# Side-chain swaps in an antibody against human syntenin 1

This site on human syntenin 1 poses a mixed chemical problem: a groove between a strand and a helix presents hydrophobic side chains and exposed backbone, with charged residues around its rim. A binder has to cover the greasy surface while satisfying the polar groups it buries.

Target sequence: GAMDPRTITMHKDSTGHVGFIFKNGKITSIVKDSSAARNGLLTEHNICEINGQNVIGLKDSQIADILSTSGTVVTITIMPAF

Starting antibody Fv: VH: QVQLQESGPGLVKPSETLSLTCTVSGGDDSEDDPEWGWIRQPPGKGLEWIGSIDDNGDTNYNPSLKSRVTISVDTSKNQFSLKMNSMTAADTAVYYCARFDEIFLFFRPVKLLIFPEYWGQGTLVTVSS VL: QSALTQPPSVSGAPGQRVAISCTGSSANQRKGLVVHWYQQLPRTAPKLLIYGFNIRNSGVPDRFSGSQSGTSASLVITGLQPEDEADYFCQSNDDKTGTLVFGTGTKVTVL

All structures here are computer models, and the binding effects are predicted from them rather than measured. Numbering is sequential along each chain. Binder residues carry a VH or VL label, and each variant builds on the best design so far.

## VH: F to Q at position 106, V to N at position 110

Both residues belong to CDR-H3. VH F106 sits against target V18, F20, L67 and V74 and pairs its backbone with G19 and F20. VH V110 touches target F22, A64 and L67, with a backbone hydrogen bond to S68.

The variant's predicted engagement with the target fades sharply, so it is dropped. It yields no reliable model of the complex. Polar amides plausibly suit this hydrophobic surface poorly, though the swaps are not separated.

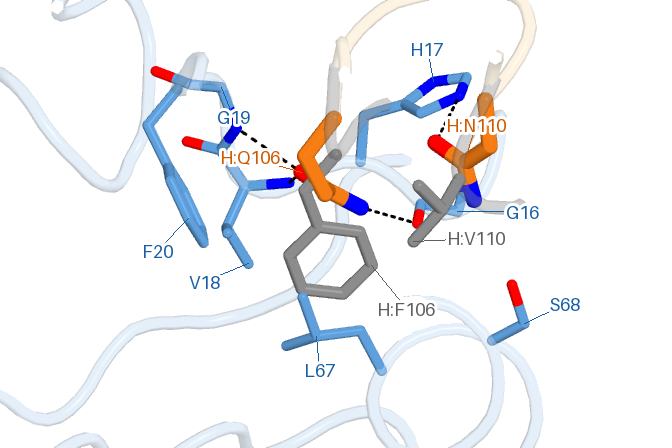
VH F to Q at position 106 and V to N at position 110 near target V18, F20 and L67, with old side chains gray, new ones orange and target residues blue. Here and below, any dashes link polar atoms that lie close in one sampled model; the description keeps to bonds found in a majority of the models.

## VL: Y to G at position 51

The framework residue VL Y51 rests against target I21. The predicted effect of this swap on binding is unfavorable, and the tyrosine stays.

Glycine makes no lasting contact, and the antibody repositions. Despite some new contacts, VH F104 loses its packing and backbone bond with target F22, and VH L105 leaves I21. The ring may help hold CDR-H3 in place.

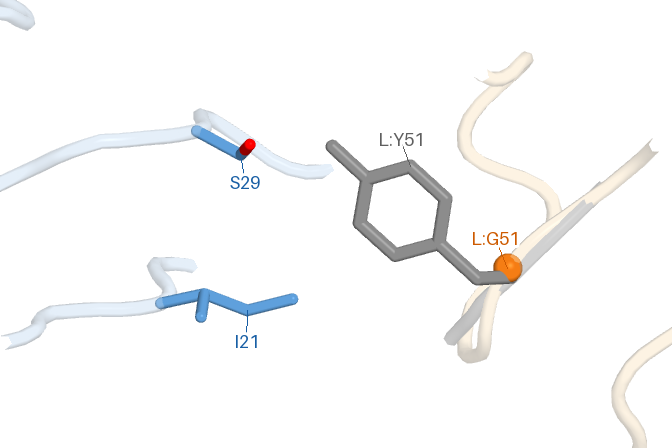
VL Y to G at position 51, with target I21 and S29.

## VH: F to N at position 106, P to S at position 109, V to S at position 110

VH F106 and V110 cover the groove's hydrophobic surface, while VH P109 grazes target S68. Of the two designs, the better predicted binder is the starting one, which is kept.

In an altered pose, VH N106 touches target V18 and makes a backbone-mediated hydrogen bond with H17, but no longer reaches F20, L67 or V74. VH S109 has no lasting contact, and VH S110 only brushes target A64 and D65. Lost hydrophobic burial is a likely cost.

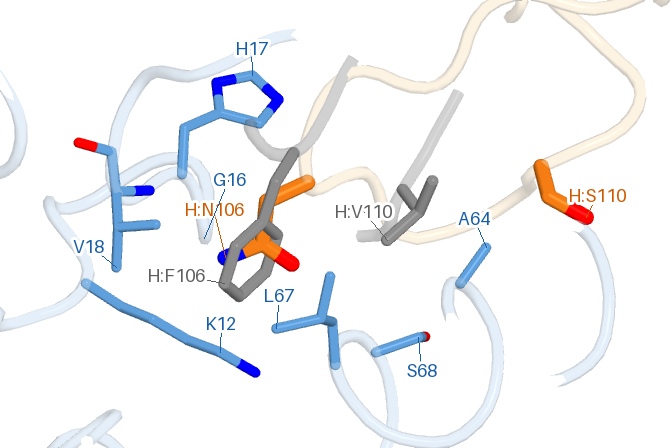
VH F to N at position 106 and V to S at position 110, with target H17, V18, A64 and L67.

## VH: F to Y at position 104

VH F104 pairs its backbone with target F22 and lies against F22, D60 and A64. Predicted engagement intensifies, and this variant becomes the best design so far.

Tyrosine keeps the same contacts, so they do not explain the gain. Its hydroxyl may suit the polar rim near target D60, although no new hydrogen bond appears.

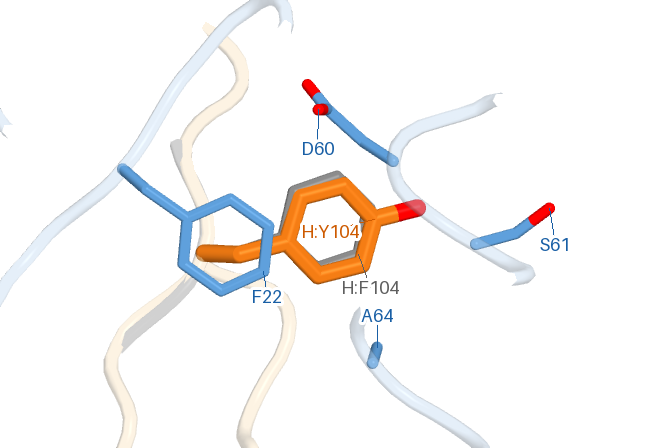
VH F to Y at position 104, with target F22, D60, S61 and A64.

## VH: R to L at position 108, V to S at position 110

VH R108 lies against target K12 and G16, and VH V110 contacts target A64, L67 and S68. The computed verdict on binding is strongly unfavorable, and both swaps are discarded.

No dependable pose emerges to show why. The pair removes a charge at the rim and adds a hydroxyl beside the helix, but neither change can be blamed alone.

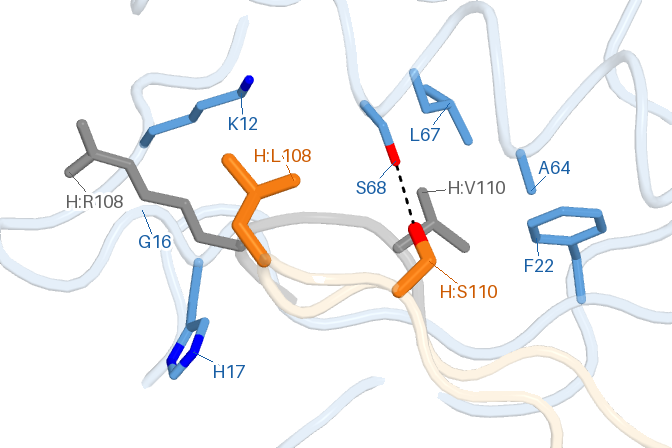
VH R to L at position 108 and V to S at position 110, with target K12, G16, A64 and L67.

## VH: D to G at position 32

VH D32, in CDR-H1, forms a salt bridge with target K23. Neither the variant nor the best design so far is the better predicted binder, so the aspartate stays.

Glycine merely skims target N24, while VH E102 gains a backbone hydrogen bond to K23 and the VL contacts adjust. The salt bridge seems dispensable, perhaps because other groups can satisfy that lysine.

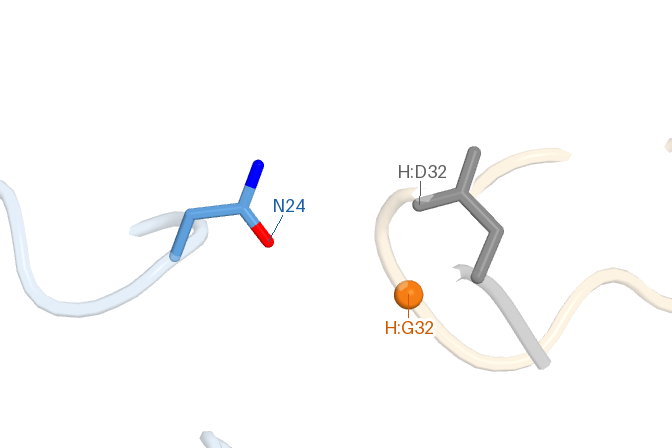
VH D to G at position 32 near target N24, with the old binder laid onto the new pose.

## VH: Y to N at position 104, F to S at position 106

VH Y104 covers target F22, D60 and A64, while VH F106 occupies the pocket lined by target V18, F20, L67 and V74. Modelled engagement falls steeply, and the variant is set aside.

VH N104 hydrogen-bonds to target D60, and VH S106 to the backbone of G19. However, the serine's packing shrinks to target F20, the antibody moves, and VH V110 leaves A64 and L67. The new polar bonds apparently cannot repay the lost aromatic packing.

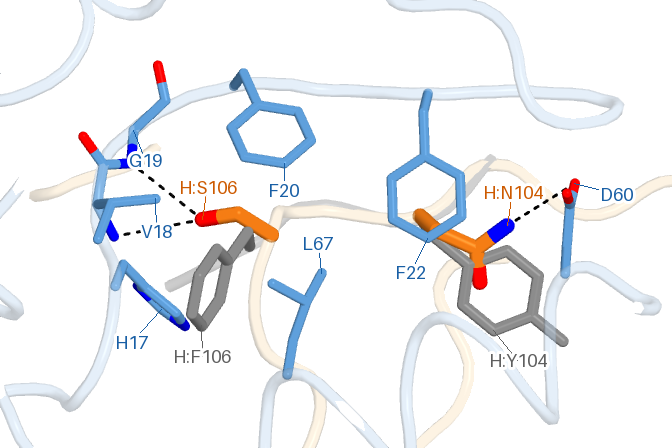
VH Y to N at position 104 and F to S at position 106, with target G19, F20, F22 and D60.

## VH: Y to W at position 104; VL: Y to D at position 51

VH Y104 sits between target F22 and the helix, and VL Y51 now lightly touches target I21 and S29. The predicted effect on binding is very unfavorable, so both tyrosines remain.

The modelled placement is too uncertain to read. Tryptophan may be too bulky, or aspartate may remove the support suggested by the glycine variant at VL position 51.

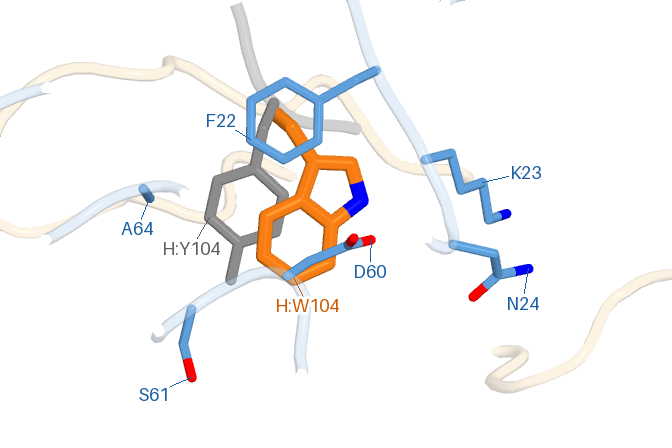
VH Y to W at position 104 near target F22, D60 and A64, with the variant laid onto the earlier design's pose.

## VL: G to V at position 32, I to M at position 55

VL G32, in CDR-L1, has no persistent contact, and VL I55, in CDR-L2, touches target I21. The better predicted binder is the variant, and both swaps carry forward.

VL V32 reaches target V31, VL M55 settles against T28, and VL V34 takes up contact with I21. VH E102 and F107 gain backbone hydrogen bonds with target K23 and V18, respectively. Broader nonpolar coverage may seat CDR-H3 better, with the credit belonging to the pair.

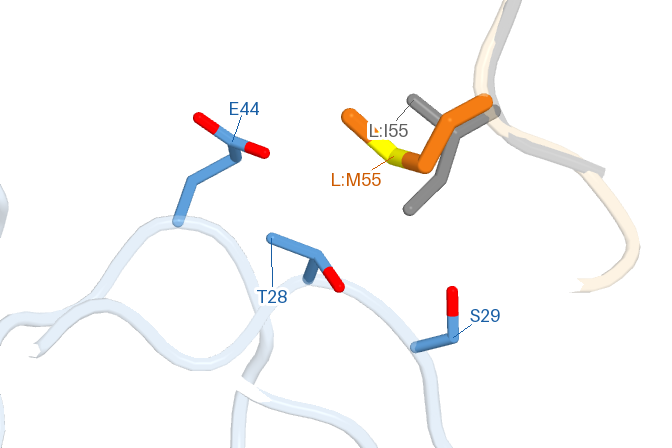
VL I to M at position 55 near target T28, S29 and E44, with the old binder laid onto the new pose.

## VH: F to L at position 107, P to R at position 109; VL: D to N at position 94

VH F107 leans on target H17 and pairs its backbone with V18. Neither VH P109 nor VL D94, in CDR-L3, holds a contact. Engagement is expected to strengthen, making this variant the best design so far.

VH L107 preserves the old contacts, VH R109 grazes target S68, and VL N94 stays off the target. VH R108 and V110 gain backbone hydrogen bonds to target K12 and S68, respectively, and VH V110 regains F22. Replacing proline might let the loop settle, but no swap is isolated.

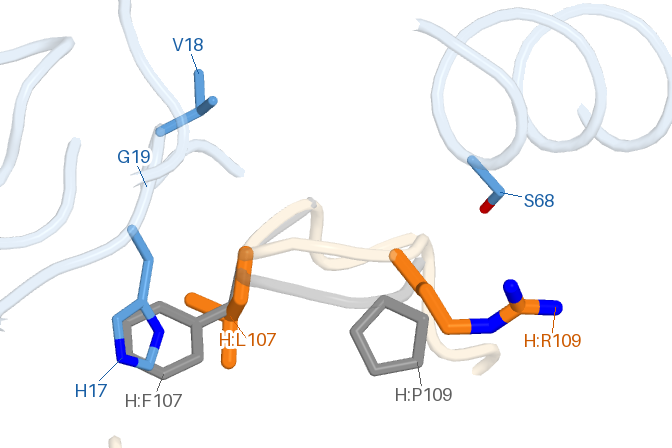
VH F to L at position 107 and P to R at position 109, with target H17, V18 and S68.

## VH: Y to M at position 104, R to K at position 108; VL: V to Y at position 32

VH Y104 contacts target F22, D60 and A64, VH R108 meets K12, and VL V32 touches V31. The predicted effect on binding is neutral, and the swaps are not adopted.

VH M104 retains target F22 and D60 but loses A64. VH K108 keeps the backbone bond to target K12, and VL Y32 adds packing and a hydrogen bond with H17. Gains and losses may cancel, but a ring at VH position 104 does not appear essential.

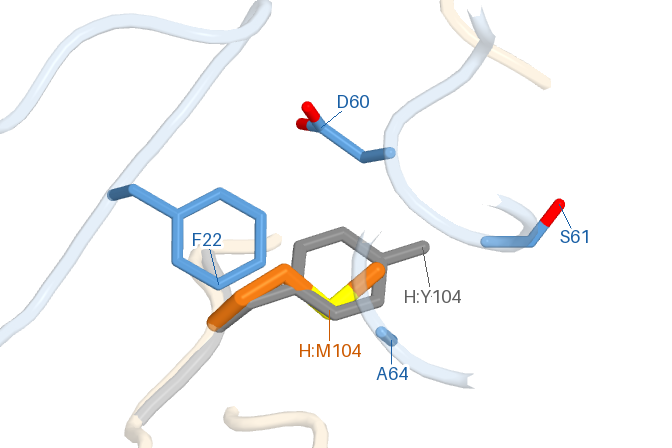
VH Y to M at position 104, with target F22, D60, S61 and A64.

## VH: R to V at position 108, E to D at position 117

VH R108 both rests against target K12 and makes a backbone hydrogen bond to it, while VH E117 has no lasting contact. Neither design leads in predicted binding, so nothing carries forward.

VH V108 keeps the bond without the packing, and VH D117 remains off the target. The arginine's charge therefore seems unnecessary here, which leaves the earlier leucine and serine result unexplained.

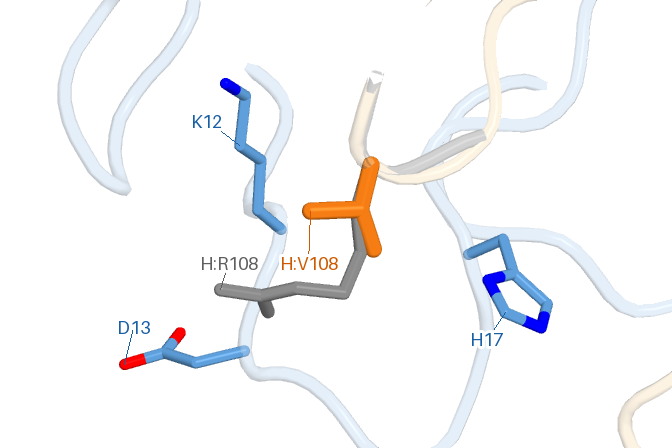
VH R to V at position 108, with target K12, D13 and H17.

## VH: D to G at position 101, L to Q at position 105, V to L at position 110

VH D101 forms a salt bridge with target K23, VH L105 skims F20, I21 and V31, and VH V110 touches F22, A64, L67 and S68. Predicted engagement weakens, and the variant is dropped.

The salt bridge disappears. VH Q105 lies against target I21, and VH L110 keeps A64 and L67 but loses F22 and S68. VH R108 also loses its bond to target K12. The missing salt bridge is one plausible cause among several.

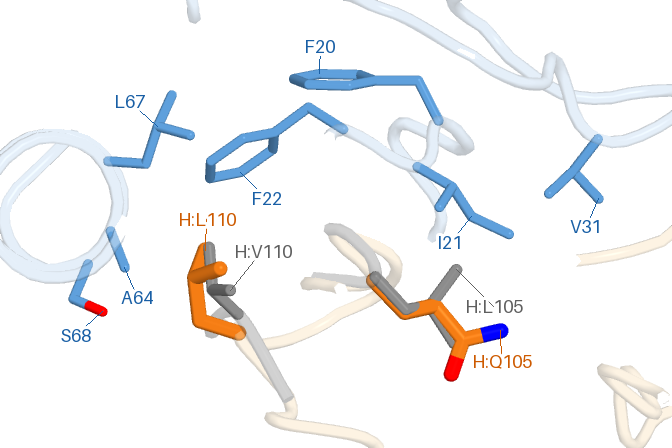
VH V to L at position 110 and L to Q at position 105, with target I21, F22, A64 and L67.

## VH: V to G at position 110

VH V110 covers target F22, A64 and L67 and hydrogen-bonds to S68. The computed call on binding is neutral, and valine is retained.

Glycine gives up the packing but keeps the backbone bond, while VH Y104 picks up target S61. The valine side chain thus seems to contribute little, pointing toward VH F106 as the larger loss in variants that changed both.

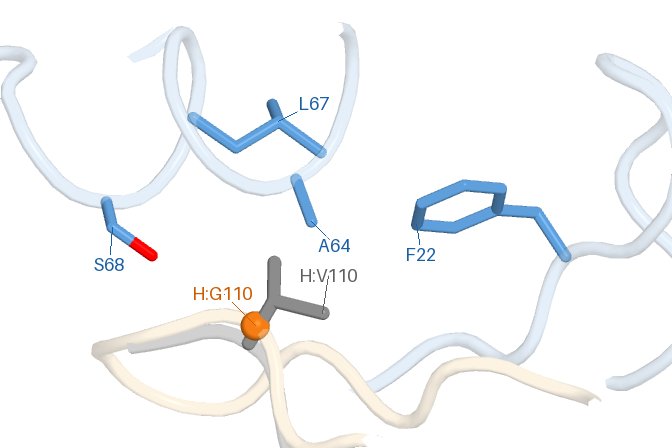
VH V to G at position 110, with target F22, A64, L67 and S68.

## VH: Y to L at position 104, F to T at position 106; VL: N to S at position 54

VH Y104 and F106 occupy the groove, against target F22 and F20 respectively, and VL N54 hydrogen-bonds to target S29. The better predicted binder, by a wide margin, is the best design so far, which stays.

VH T106 hydrogen-bonds extensively with the target backbone from V18 to F20, yet misses L67 and V74. VH L104 loses target A64, VH L107 loses its bond to V18, and VL S54 only brushes S29. Again, hydrogen bonds seem a poor substitute for filling the pocket.

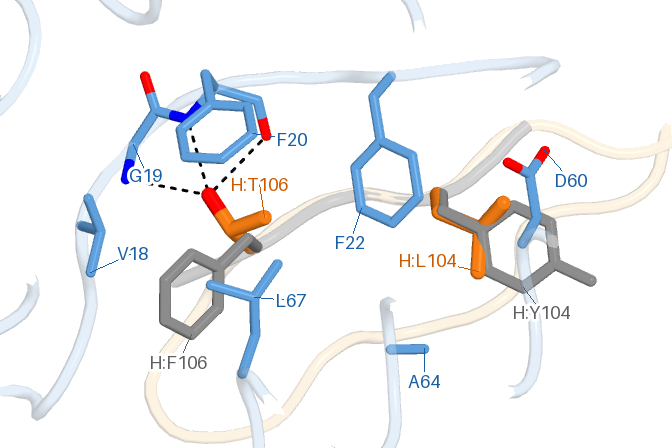
VH F to T at position 106 and Y to L at position 104, with target V18, F20, F22 and L67.

## VH: I to L at position 103, L to E at position 107

VH I103 lies against target I21 and K23, while VH L107 touches H17 and pairs its backbone with V18. Predicted engagement holds steady, and the swaps are left out.

Both replacements keep these contacts, though VH V110 loses its bond to target S68. VH position 107 probably tolerates a charge because its backbone does much of the work.

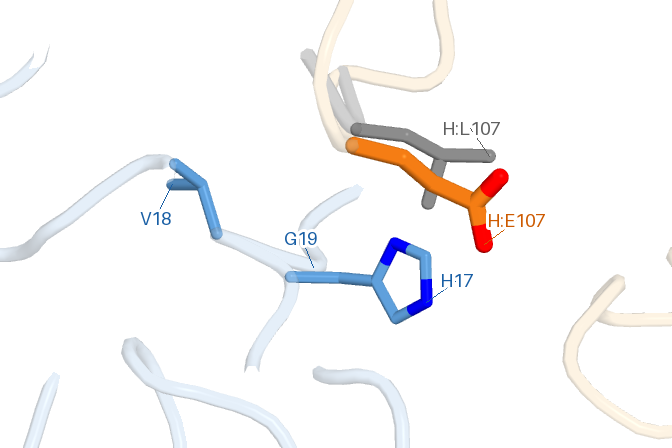
VH L to E at position 107, with target H17, V18 and G19.

## What this target wants from a binder

The best design overall carries VH Y104, L107 and R109 with VL V32, M55 and N94. It is predicted to bind far better than the starting design, and its interface is modelled with confidence.

Final sequences: VH: QVQLQESGPGLVKPSETLSLTCTVSGGDDSEDDPEWGWIRQPPGKGLEWIGSIDDNGDTNYNPSLKSRVTISVDTSKNQFSLKMNSMTAADTAVYYCARFDEIYLFLRRVKLLIFPEYWGQGTLVTVSS VL: QSALTQPPSVSGAPGQRVAISCTGSSANQRKVLVVHWYQQLPRTAPKLLIYGFNMRNSGVPDRFSGSQSGTSASLVITGLQPEDEADYFCQSNNDKTGTLVFGTGTKVTVL

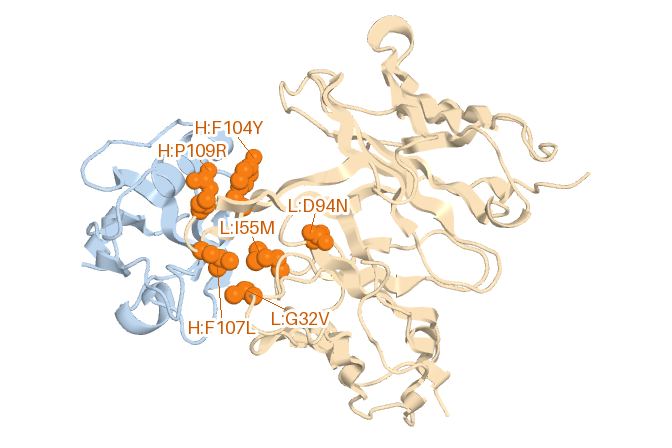
The final complex, with the target pale blue, the binder pale orange and side chains that differ from the start as orange spheres.

The predictions favor a CDR-H3 that pairs its backbone with target V18, G19, F20 and F22 and places a large hydrophobe, here VH F106, among V18, F20, L67 and V74. Every polar replacement there comes with weaker predicted binding, although always alongside other swaps. At VH position 104, tyrosine is favored over phenylalanine for covering target F22, D60 and A64.

Around that core, the models favor an aliphatic side chain at VH position 103 against target I21, VL V32 and M55 together against V31 and T28, and keeping VL Y51. VH D101 is tentatively worth keeping opposite target K23. VH positions 107, 108 and 110 accept some quite different side chains, apparently because they work largely through backbone bonds.

Above all, the predictions argue against trading the groove's hydrophobic packing for small polar side chains, even when those add hydrogen bonds.